# How a minibinder grips a bacterial DUF3291 protein

The starting design is an 82-residue minibinder that lays two helices and their connecting loop against its target, a bacterial DUF3291 domain-containing protein. All structures and binding outcomes here are computed predictions, not laboratory measurements.

Starting binder: MELSEADLEALDNLFDSFFSFDDDEDEEEEDEFFDKLIEAAAELQEAQKEEAVTGNSELVIIAIQQLVDIVLAYQRRRERRR

Target: MTTSPTPWQLAQVNIAELKVPISHPDVQDFVDGLAPINAQAEASSGFVWRLQDEAGDATQIAYDPNPLLIVNLSVWESADALKAFTYSPEHLAYVRRRREWFSRLAAPHFCMWWIPADHRPTPAEARQRLHLLKTHGPSAAAFTFSTLYSPEMPSAASSHT

The predicted pose of the binder on its target:
């Protein structure tokens, strides 16, 4: 069955907990890397949007009362586009250093879900999707790369906003 | 480009692991893994540039297989340590 271009885009969220406050010199290399890695994401084929404030990143955007929690929320045209950025050598070099900056999280801290092309997800929406993943495991409403869902498996109409 | 389902699954599982990490991991072995992975990713980027010019996907297929081989070799070493 040949599919038409989908009106759906892929939202992804990951959260991470800094070991120390963001102003601490031990995480300066993480902070210094944000602008170049975000610029690379924006230049990647299939990039659509990322959550950011006036400073150009999301480190000051509240996701949780814990100020050490950092949210990264972005939208891509497809899972393949997100994978291509994720496996880029520049991004892998950044991921390699994650243990220097972040603590281990026990709860699920990454998920994806499909959104209408004109929708932009919020931190509150992302929190809800991570909660679904935690309580029900992977589903069409919240999934991971090891259990991918197609946008042709629609969720309830109320999830379209 | 017709990679096996097992090859694609290995890459998908690796991606999920980027967003979590295991205290049982040997940090030096993980660093060696990332060295190889980053080099293979750079080779894939070069192969993709060449494919865009020539229209030939052979180098891209080879580069992806090398990436998968690096991931599988790392997983086998972890299994032997356990």

The binder's first helix rests against target Tyr87 and Phe145, and its loop runs past target Arg98, Arg99 and Arg104. Its second helix covers target Pro89, Leu92 and Arg96.

Below, Asn14 and all residues numbered from 82 upward belong to the target, and the rest to the binder. Each candidate is compared with the baseline, the best design so far.

## The loop and both helices

Could S20L give the binder a tighter hold? No, the predicted hold stays similar. Ser20 only grazes target Arg98 and His109, and leucine merely brushes His109, apparently finding little to bury itself against.

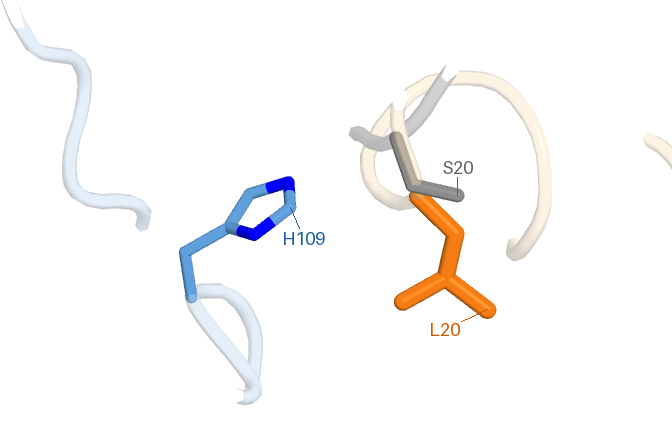
S20L beside target His109, with the old side chain gray, the new one orange and the target blue. Here and below, any dashes link polar atoms that lie close in one sampled model; some don't hold up in repeat predictions, and the text doesn't count them.

Should F19S bind worse than the baseline? No, it should bind about the same in the model. Serine gives up the ring's contacts with target Asn14 and Phe110 but keeps the backbone hydrogen bond to His109. In this loop arrangement, the ring seems dispensable.

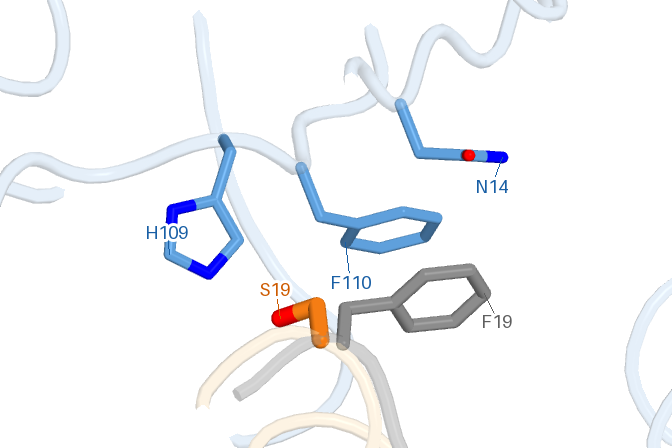
F19S with target Asn14, His109 and Phe110.

What does D16Q/D31S do to the strength of the complex? Nothing notable is predicted. Asp16's hydrogen bonds to target Thr144, Phe145 and Ser146 give way to simple contact with Thr144. Ser31 replaces a salt bridge to Arg96 with a hydrogen bond. The contacts do not explain why these losses are tolerated.

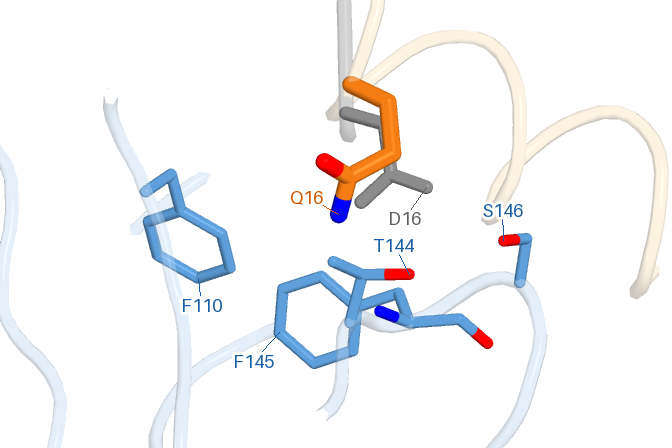
D16Q with target Thr144, Phe145 and Ser146.

Is it true that L11Y binds more poorly? No, predicted binding is comparable. Like leucine, tyrosine leans from the first helix onto target Tyr87, though a backbone hydrogen bond to that residue disappears. The larger side chain offers no evident advantage.

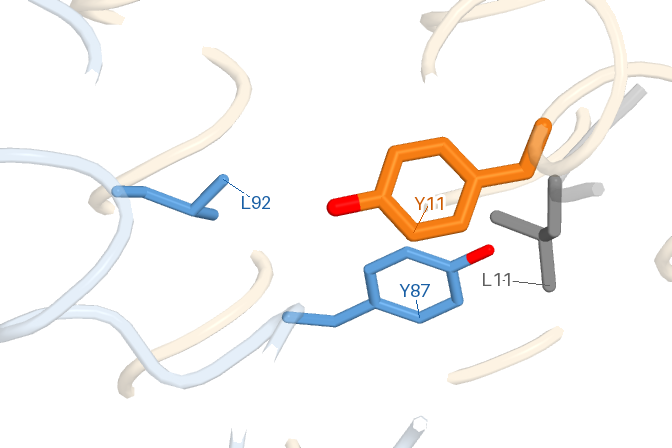
L11Y near target Tyr87 and Leu92.

Does binding drop with F15L? No, it is predicted to climb, and this candidate becomes the baseline. Leucine keeps target Thr86, Tyr87 and Phe145, adds Lys83, and gives up Leu82, Phe110 and a backbone hydrogen bond to Tyr87. Binder Leu67 now reaches Tyr87 too, suggesting that the smaller side chain lets the binder settle more comfortably.

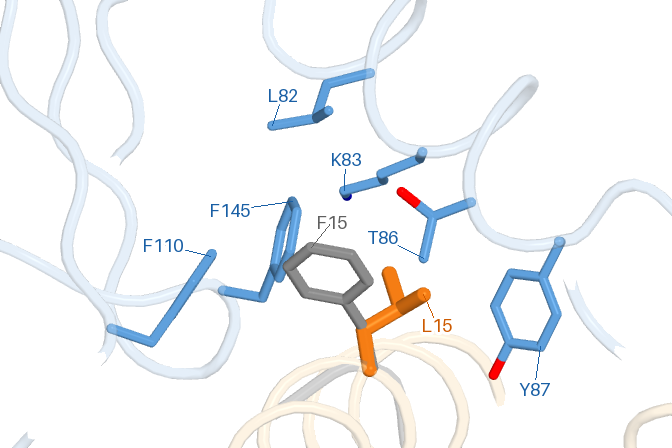
F15L among target Leu82, Lys83, Thr86, Tyr87, Phe110 and Phe145.

Say we introduce D12E/A42P: gain, loss or no real change? A large predicted loss. Glu12 still touches target Phe145 but lacks aspartate's salt bridge to Lys83. Pro42 meets Pro89 as alanine does, yet proline may strain the second helix. Either mutation could be responsible.

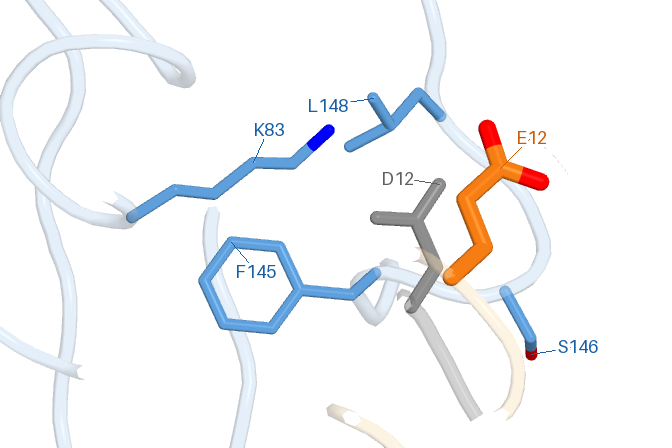
D12E with target Lys83, Phe145 and Ser146.

Could I38G tighten the hold? No, the modelled hold is far looser. Ile38 nestles against target Leu92 and Ala93, whereas glycine only skims Pro89, and binder Ala42 loses its contact there. Glycine probably both uncovers a hydrophobic patch and destabilizes the second helix.

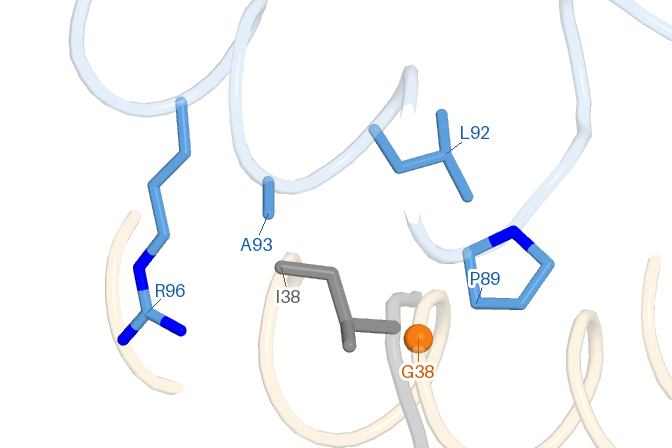
I38G facing target Pro89, Leu92, Ala93 and Arg96.

Would F21W bind worse than the baseline? No, binding is expected to be about the same. Phe21 lies against target Arg98 and Arg104. Tryptophan adds Arg99, Phe102, Ser103 and a backbone hydrogen bond to Arg104, so a wider footprint need not bring a benefit.

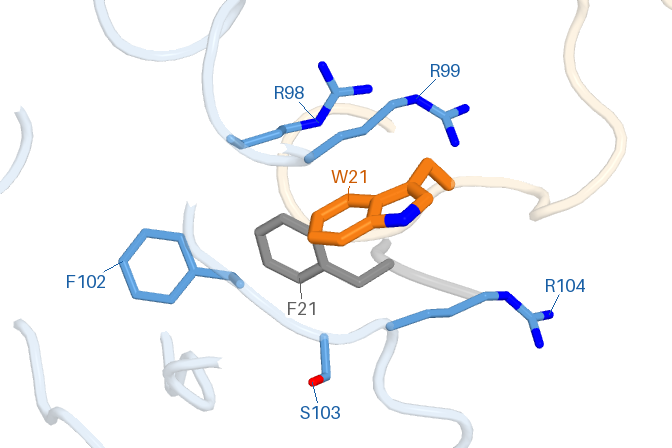
F21W near target Arg98, Arg99, Phe102 and Arg104, with the old binder overlaid on the new pose.

How does L15F/Q45R affect the complex? It weakens it in the prediction. Arg45 keeps glutamine's contact with target Pro89 and adds a salt bridge to Glu90. Phe15 regains Leu82 and Phe110, while binder Leu67 leaves Tyr87. Undoing the helpful F15L is the likelier cause, though neither mutation is isolated here.

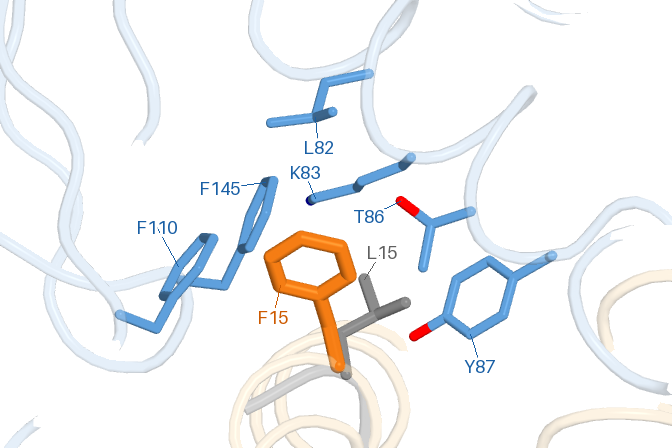
L15F among target Leu82, Lys83, Tyr87, Phe110 and Phe145.

## Around target Arg98 and Phe145

Is it true that F18I binds more poorly? No, it is predicted to bind more strongly, and it joins F15L in the baseline. Isoleucine abandons the ring's contacts with target Thr86, Tyr87, Leu92 and Val95, keeping the backbone hydrogen bond to Arg98. Neighbouring Phe19 shifts from His109 and Phe110 to His91 and Val95, and its backbone also bonds to Arg98. The gain may come from this rearrangement of the loop.

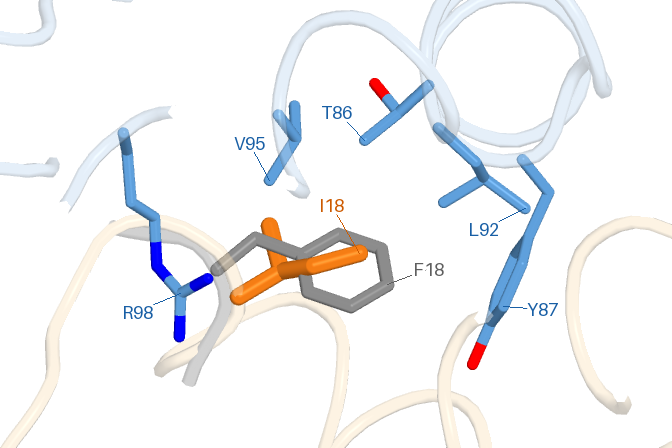
F18I with target Thr86, Tyr87, Leu92, Val95 and Arg98.

Does binding drop with F21W on this baseline? No, computed binding holds steady. Phe21 already meets target Arg98, Arg99, Ser103 and Arg104. Tryptophan adds Phe102 and a backbone hydrogen bond to Arg104, but the smaller ring appears sufficient.

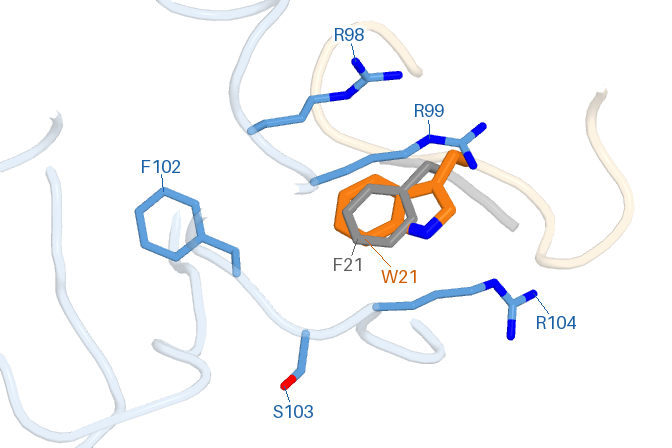
F21W with target Arg98, Arg99, Phe102, Ser103 and Arg104.

Suppose we make F19Y/Q45R: gain, loss or no real change? A predicted gain, and both mutations enter the baseline. Tyr19 retains the ring's contacts with target Asn14, His91 and Val95 and adds a hydrogen bond to His91. Arg45 pairs with Glu90, and binder Ser20 gains a hydrogen bond to His109. Both new side chains find suitable polar partners, so neither can take sole credit.

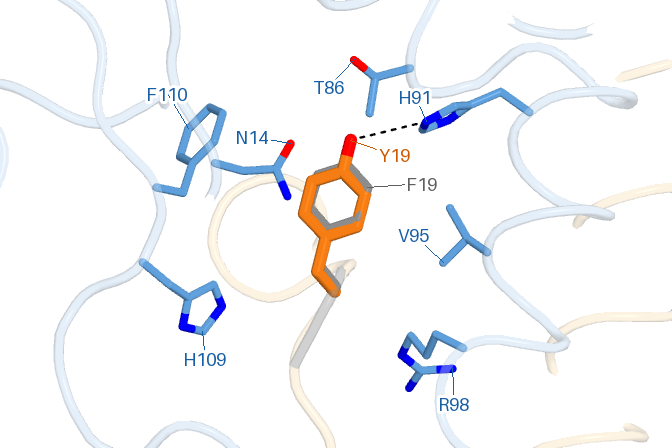
F19Y among target Asn14, His91, Val95, Arg98 and His109.

Could D12N/F21W give a tighter hold? No, the predicted hold is looser. Asn12 exchanges the salt bridge to target Lys83 for hydrogen bonds to Lys83 and the Phe145 backbone, while Trp21 again reaches Phe102. Backbone hydrogen bonds from Leu11 to Tyr87 and from Tyr19 to Arg98 disappear, which may contribute to the loss.

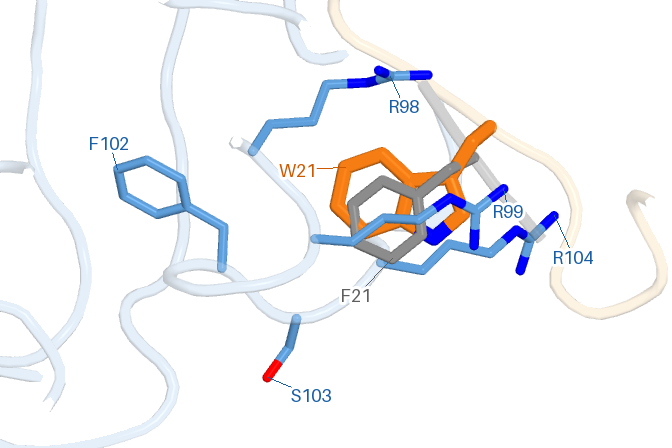
F21W beside target Arg98, Arg99, Phe102 and Arg104.

Should we expect Y19E/E30Q to bind worse than the baseline? Yes, far worse in the model. Glu19 leaves target His91, Val95 and Arg98, hydrogen bonding instead to Asn14 and His109. Gln30 loses the salt bridges to Arg98 and Arg99. Lost ring packing and lost charge pairing are both plausible causes.

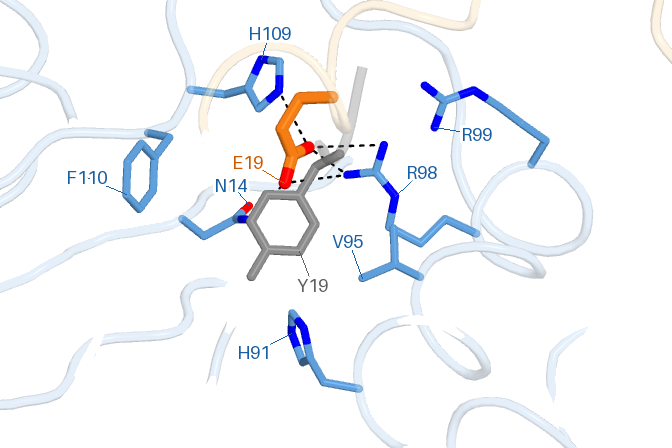
Y19E among target Asn14, His91, Val95, Arg98 and His109.

What does D12N alone do to the complex? Its predicted strength hardly changes. Asparagine stays against target Phe145, and hydrogen bonds to that backbone and to Lys83 seem to compensate for the salt bridge. The loss with D12N/F21W therefore appears to involve Trp21, alone or in combination.

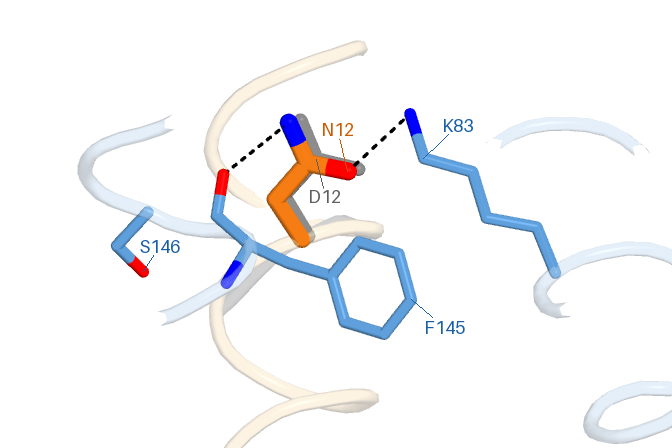
D12N with target Lys83, Phe145 and Ser146.

Is it true that D23G binds more poorly? Yes, according to the prediction. Asp23 only brushes target Arg99 and Arg104, and glycine still grazes Arg104, but binder Tyr19 loses His91 and Val95. Glycine's flexibility may unsettle the loop, and removing a negative charge near the arginines could also matter.

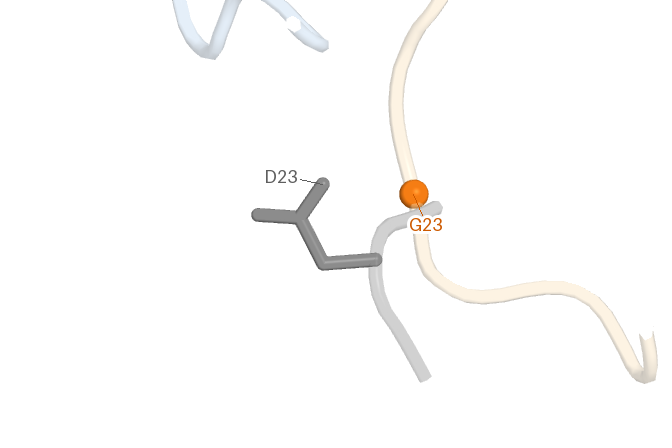
D23G with the old binder overlaid on the new pose and no target residue near enough to show.

Does binding drop with L15F/S20A? Yes, it is predicted to drop sharply. Phe15 keeps target Lys83, Tyr87 and Phe145 but loses Thr86. Ala20 retains the backbone hydrogen bond to Arg98 but lacks serine's hydroxyl for His109. This fits the earlier preference for Leu15, though each mutation's share is unknown.

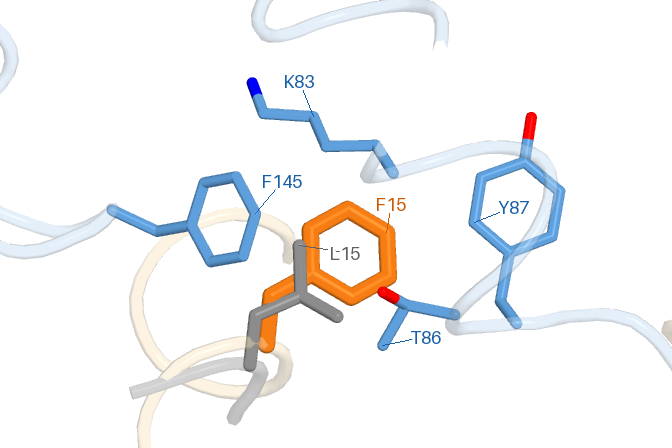
L15F with target Lys83, Thr86, Tyr87 and Phe145.

## The whole interface

The best design carries F15L/F18I/F19Y/Q45R. It is predicted to bind far better than the starting design, with a confidently modelled interface.

Final binder: MELSEADLEALDNLLDSIYSFDDDEDEEEEDEFFDKLIEAAAELREAQKEEAVTGNSELVIIAIQQLVDIVLAYQRRRERRR

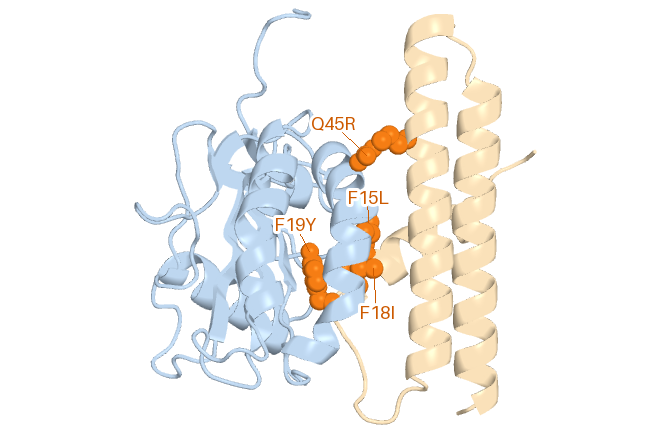
The final complex, with the target pale blue, the binder pale orange and side chains that differ from the start as orange spheres.

On the binder's first helix, the predictions favor leucine over phenylalanine at position 15, against target Tyr87 and Phe145. Position 12 accepts aspartate or asparagine, both short polar partners for Lys83.

In the loop, they favor Ile18, with an aromatic residue at 19 against target His91 and Val95 and backbone hydrogen bonds to Arg98. Tyr19 is favored together with Arg45, which meets Glu90 from the second helix. Phe21 suffices, and Asp23 is preferable to glycine despite its faint contacts.

On the second helix, they favor hydrophobic bulk at 38 over target Leu92 and Ala93, and the best design keeps acidic side chains facing the target's arginines. The predictions argue against glycine at 23 or 38 and, less certainly because they appear only in paired mutations, against Glu12, Glu19, Ala20, Gln30 and Pro42.